Target, a DUF306 domain-containing protein from Apibacter: MKKIISSALLILALSFAMQSCNSTKNNNSSKSQSKEIANKLKGTWTLSSIDGITANNAFKGEIPSITFDFNSHKVNGNSGCNQYNGGFSLIGNIFTPTPMMSTFMSCPEVNQENKYIELISKKSTLVLKNNNLQFVQNGKTVLVFTPSAN

Starting design, a 66-residue minibinder: SKREREFEAAKREAKALLKRLFREYRGDGEKVGYLRNFRQMYYELEKQGNPKEMKRFIFLIRLAYE

A model of the two together, with the target as the first chain:
Amino acid sequence: MKKIISSALLILALSFAMQSCNSTKNNNSSKSQSKEIANKLKGTWTLSSIDGITANNAFKGEIPSITFDFNSHKVNGNSGCNQYNGGFSLIGNIFTPTPMMSTFMSCPEVNQENKYIELISKKSTLVLKNNNLQFVQNGKTVLVFTPSAN
Amino acid sequence: SKREREFEAAKREAKALLKRLFREYRGDGEKVGYLRNFRQMYYELEKQGNPKEMKRFIFLIRLAYE
């Protein structure tokens, strides 16, 4: 049961969707902070570092990316040479992904594709600082992204 | 061949893993829903005969459920 996606989290996500009209308008709630973070997250982000290693050193092919789609509650991107996708929820700044699906192409010898997928597939605290998006796990920044160029 | 034996071993592991997870999560509609997607992927990979792809498949399932 170590990696069970809690049914309670999905129930909460459905409850938020069904309760979108019923929230009280008290300011300073975590819901207001969640909406602000979601607006800043939407779109595509390019990996800058993984486990403290620059993306250019960790990947010799394509550089991983993540795109957040808050209309569908889906993420997708490149993990080094394969394309991946999955669902997610964002409660406050806590990113909780569903299992990731992926293509199965052979990759260049030197890349950290499996490590990237491993890290992006786990619950993370998201931190936005200086136009950087950080994924934090167990108090450690494991992924850093910058906004993708248009 | 060595490649064929490697693929058959990975296929057996993937199949056993799926069977175990379907049994373990019986009654959990969400988790079973994801397992059906993984099972569909298994059928496609079974046709390909590529041990590296099947091993990556096992990696993705274990990441999701273990």

The site combined a target loop, running from Thr98 through Phe104, with a helical stretch bearing Glu113, Asn114, Ile117, Glu118 and Ser121. The binder's second helix lay along the loop, while its third helix reached both parts, and side chains from the two helices surrounded target Phe104. All structures and binding outcomes described here were computed, and none was measured.

For the Glu30Thr design, the predicted strength of binding shrank sharply from that of the start. Glu30, on the binder's second helix, had made no lasting contact with the target, yet with threonine the binder could not be placed reliably. The contacts did not explain the loss, and the starting sequence remained the working design.

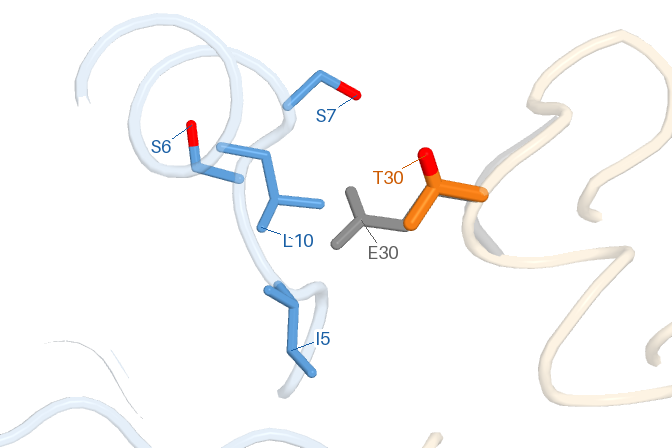
Glu30Thr is overlaid on the earlier pose, with the old side chain in gray, the new one in orange, and target Ile5, Ser6, Ser7 and Leu10 in blue. Dashes in these pictures mark polar contacts in a single prediction; a bond that most other predictions lack is treated as absent in the text.

Relative to the working design, Leu63Gln made a far poorer predicted binder. Leu63, on the third helix, had rested against Ile117, Glu118 and Ser121 of the target's helical stretch. Glutamine left no dependable binding arrangement, which suggested that a polar amide could not replace the nonpolar surface beside Ile117.

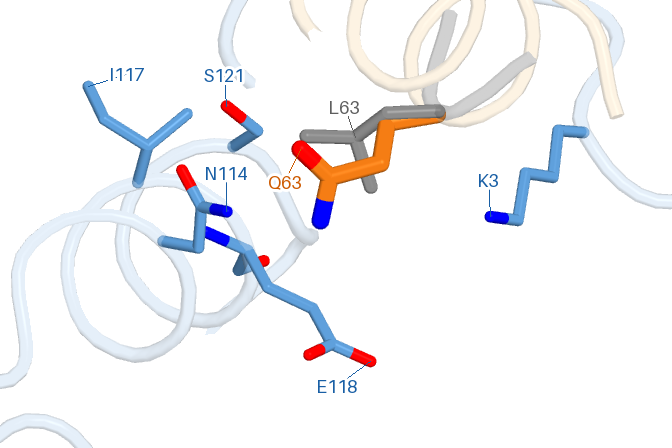
Leu63Gln is overlaid on the earlier pose near target Asn114, Ile117, Glu118 and Ser121.

With Phe57Leu, the binder was predicted to hold the target much more firmly. This third-helix position met target Phe104 both before and after the substitution. Since the partner was unchanged, the smaller, more flexible leucine may simply have fitted against that ring better than another ring had. This became the working design.

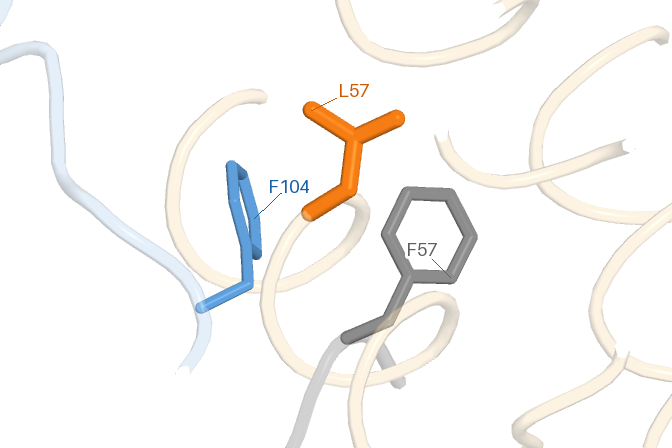
Phe57Leu is shown beside target Phe104.

The Phe59Asn design's computed affinity sank below that of the working design. The phenylalanine, also on the third helix, had leaned on target Asn114, whereas asparagine found no consistent partner and the binder adopted a different pose. The broad ring may have helped to set the binder's orientation.

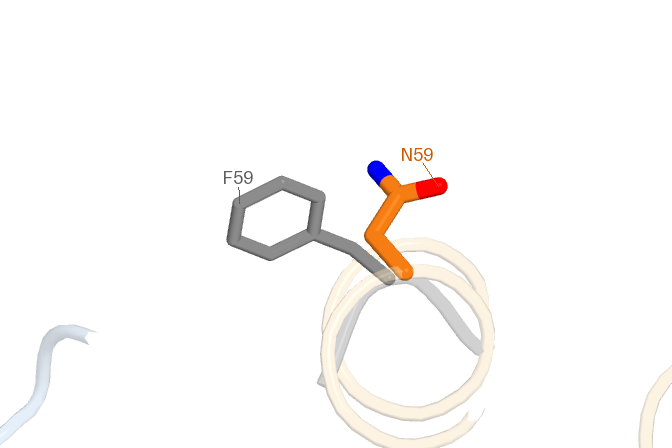
Phe59Asn is shown with the old binder overlaid on the new pose and no target residue near enough to draw.

With Arg56Tyr, modelled binding to the target got far worse. In the working design, Arg56 reached from the third helix to form hydrogen bonds with target Ser102, Asn114 and the Thr103 backbone, made a salt bridge with Glu113, and lay against Phe104. Tyrosine yielded no reliable complex, plausibly because a rigid, neutral ring could not reproduce this network between the target's loop and helix.

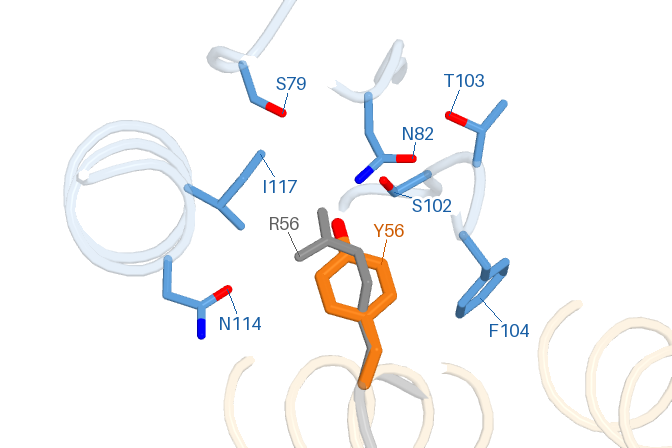
Arg56Tyr is overlaid on the earlier pose among target Asn82, Ser102, Thr103, Phe104 and Asn114.

For the Phe38Tyr design, the predicted strength of binding persisted at about the same level. On the second helix, tyrosine kept the ring's contacts with target Pro99 and Met101 and added a hydrogen bond to the Met100 backbone. That bond may only have repaid the cost of taking the hydroxyl out of water. The working design kept Phe38.

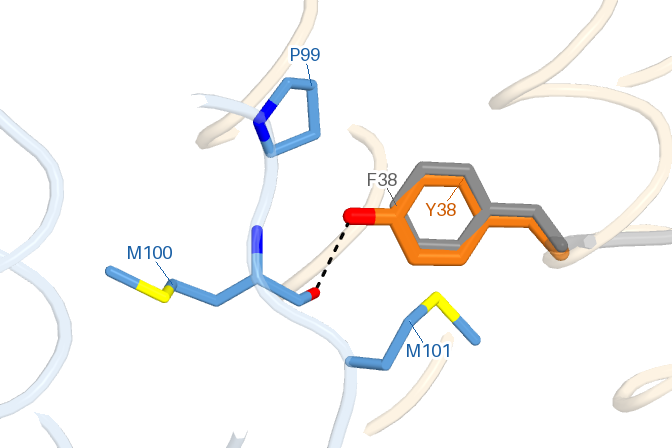
Phe38Tyr is shown with target Pro99, Met100 and Met101.

Compared with the working design, Leu63Ser gave a much weaker binder in the prediction. Serine only grazed target Ile117, Glu118 and Ser121, against which leucine had been well seated. Together with the glutamine result, this pointed to a need for both reach and nonpolar character at position 63.

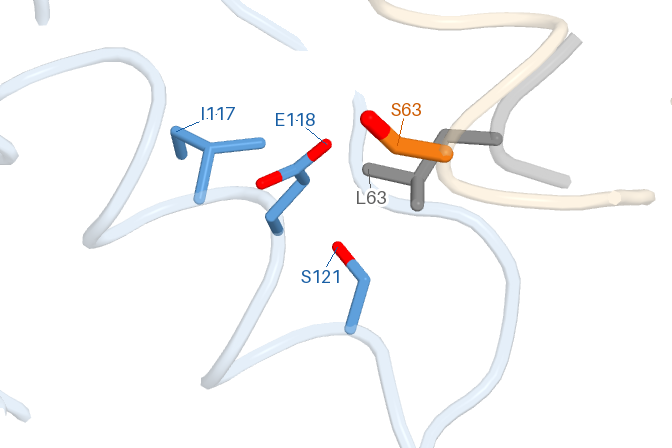
Leu63Ser is shown facing target Ile117, Glu118 and Ser121.

With Phe59Tyr, the binder was expected to hold the target far less firmly. Tyrosine still lay against target Asn114 and even gained a hydrogen bond to its backbone, so the contacts did not account for the drop. Both replacements at position 59 were more polar than phenylalanine, hinting that a purely nonpolar ring suited it better.

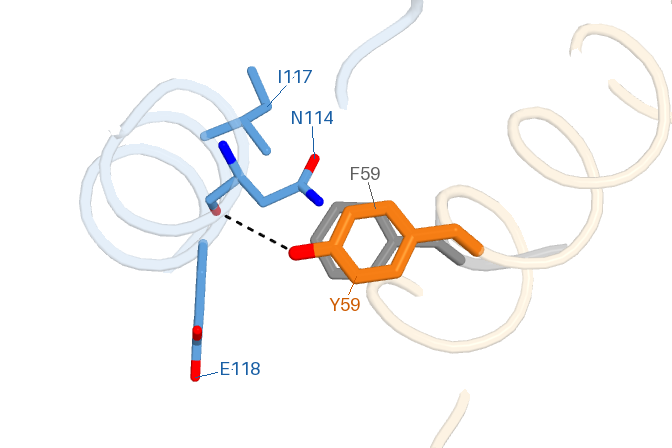
Phe59Tyr is shown near target Asn114, Ile117 and Glu118.

The Glu53Leu design's predicted affinity stayed roughly level with that of the working design. Either side chain touched target Phe104 from the third helix, suggesting that the negative charge was dispensable. Binder Arg56 lost its hydrogen bond to the target's Thr103 backbone, with no evident net cost. Glu53 was retained.

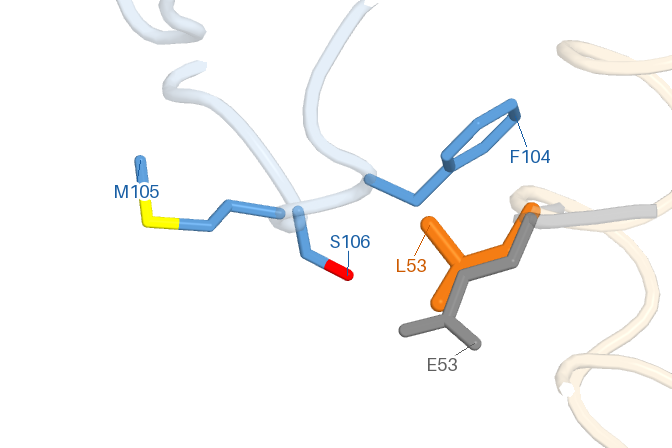
Glu53Leu is shown alongside target Phe104, Met105 and Ser106.

When it came to Arg56Leu, computed binding got much worse. Leucine offered nonpolar surface for target Phe104 but could supply neither arginine's hydrogen bonds nor its salt bridge to Glu113, and no trustworthy placement emerged. As with tyrosine, the likely cause was the loss of those polar interactions.

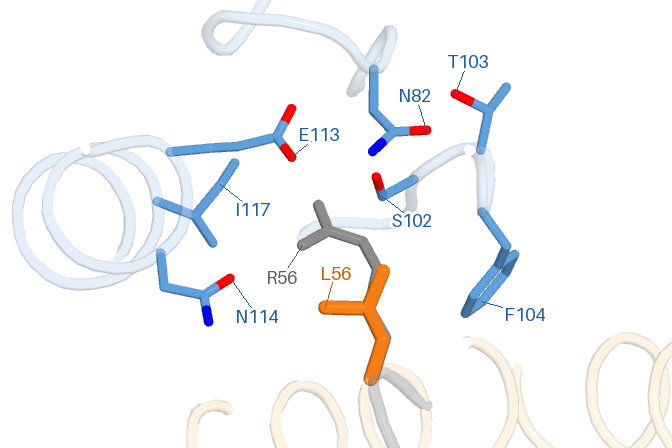
Arg56Leu is overlaid on the earlier pose among target Ser102, Thr103, Phe104, Glu113 and Asn114.

For the Tyr34Phe design, the modelled strength of binding was essentially preserved. Both rings sat against target Thr98 and Pro99 from the second helix, so the hydroxyl appeared to contribute little. Tyr34 stayed in the working design.

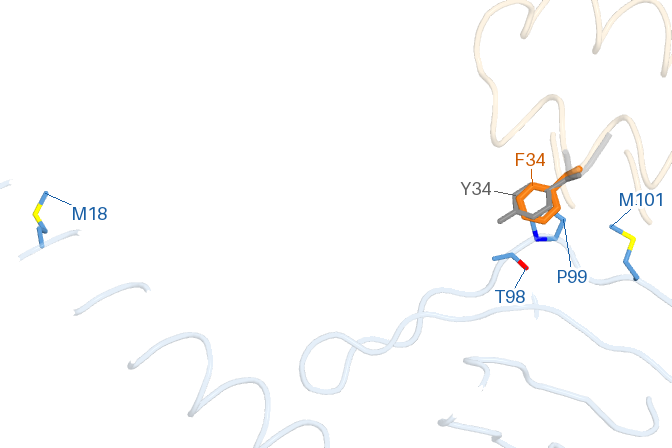
Tyr34Phe is shown with target Met18, Thr98, Pro99 and Met101.

Relative to the working design, Glu30Arg made a far poorer predicted binder. Neither residue engaged the target consistently, so the contacts again offered no explanation. Threonine and arginine both removed a negative charge, which may have mattered to the binder's own helix or to longer-range electrostatics.

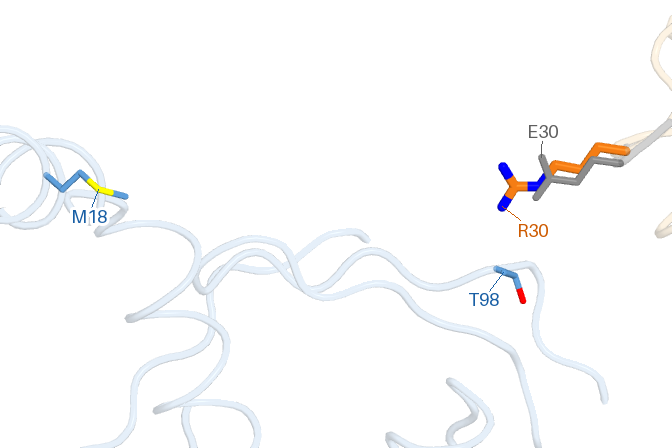
Glu30Arg is shown with target Met18 and Thr98.

With Asn37Gln, the binder was predicted to hold the target more firmly. This second-helix position lay against target Met101 in both designs. Glutamine kept the amide and added a methylene group, which perhaps let it settle more comfortably against the methionine. The substitution joined Phe57Leu in the working design.

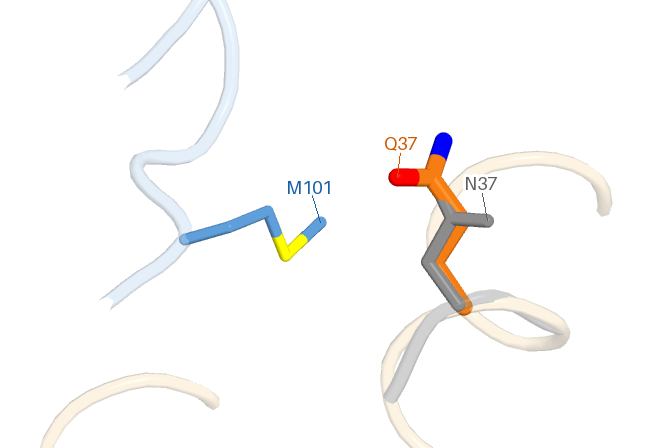
Asn37Gln is shown beside target Met101.

The Met41Asn design's expected affinity rose above that of the working design. From the second helix, methionine had touched target Met101 and Phe104, while asparagine touched only Phe104. Losing a contact did not itself explain the gain, though a shorter side chain may have eased crowding against the loop. Asn41 was carried forward with Gln37 and Leu57.

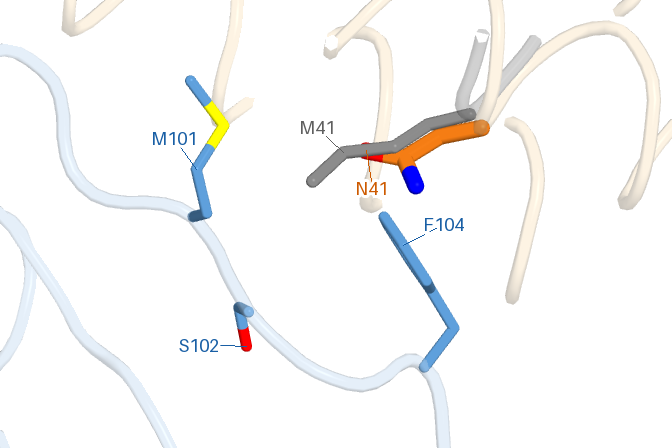
Met41Asn is shown near target Met101, Ser102 and Phe104.

In the case of Tyr34His, predicted binding to the target got worse. Tyr34 in the working design now reached target Met101 as well as Thr98 and Pro99, and histidine gave up the Met101 contact. Since phenylalanine had been tolerated earlier, the position seemed to prefer a larger, less polar ring than histidine's.

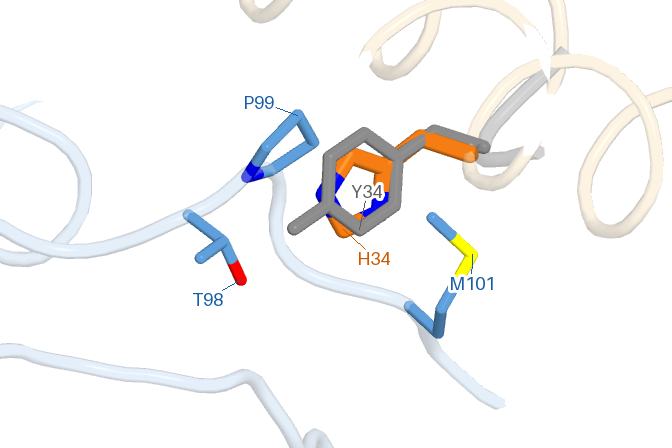
Tyr34His is shown against target Thr98, Pro99 and Met101.

For the Asn50Gly design, the computed strength of binding remained about the same. Asn50, in a binder loop, had only brushed target Ser106. Glycine made no persistent contact, while binder Glu53 picked up a hydrogen bond to Ser106. These small changes at the rim apparently mattered little or offset each other, and Asn50 was kept.

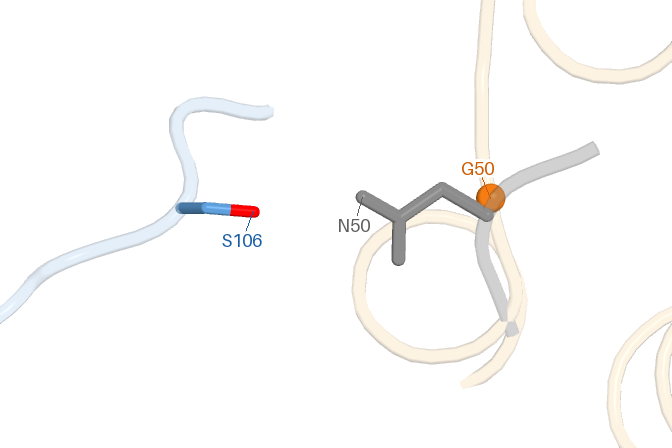
Asn50Gly is shown near target Ser106.

The best design overall was Asn37Gln + Met41Asn + Phe57Leu. It was predicted to bind far better than the start, and its interface was modelled with confidence.

Final design: SKREREFEAAKREAKALLKRLFREYRGDGEKVGYLRQFRQNYYELEKQGNPKEMKRLIFLIRLAYE

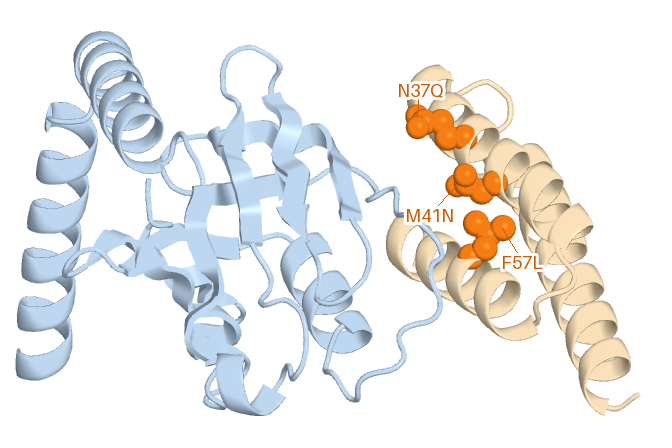
The whole final complex is shown with the target in pale blue, the binder in pale orange, and the side chains from Asn37Gln + Met41Asn + Phe57Leu as orange spheres.

Taken together, the predictions favored a binder that surrounded target Phe104 while also engaging the neighboring helical stretch. On the binder's third helix, they called for arginine at 56 to link target Ser102, Thr103, Glu113 and Asn114, leucine rather than phenylalanine at 57 beside Phe104, phenylalanine at 59 against Asn114, and a nonpolar side chain such as leucine at 63 against Ile117. On the second helix, they favored tyrosine or phenylalanine at 34 and 38 around target Pro99, glutamine at 37 against Met101, and asparagine over methionine at 41. Binder Leu45, Leu60 and Ala64 also lined the interface but were not varied, while positions 50 and 53 each tolerated the one substitution tried.

The predictions argued against replacing binder Arg56, adding polarity at 59 or 63, putting histidine at 34, or changing Glu30, despite its lack of a lasting target contact. They also gave no reason to add a ring hydroxyl merely to gain a backbone hydrogen bond, which was neutral at 38 and very costly at 59.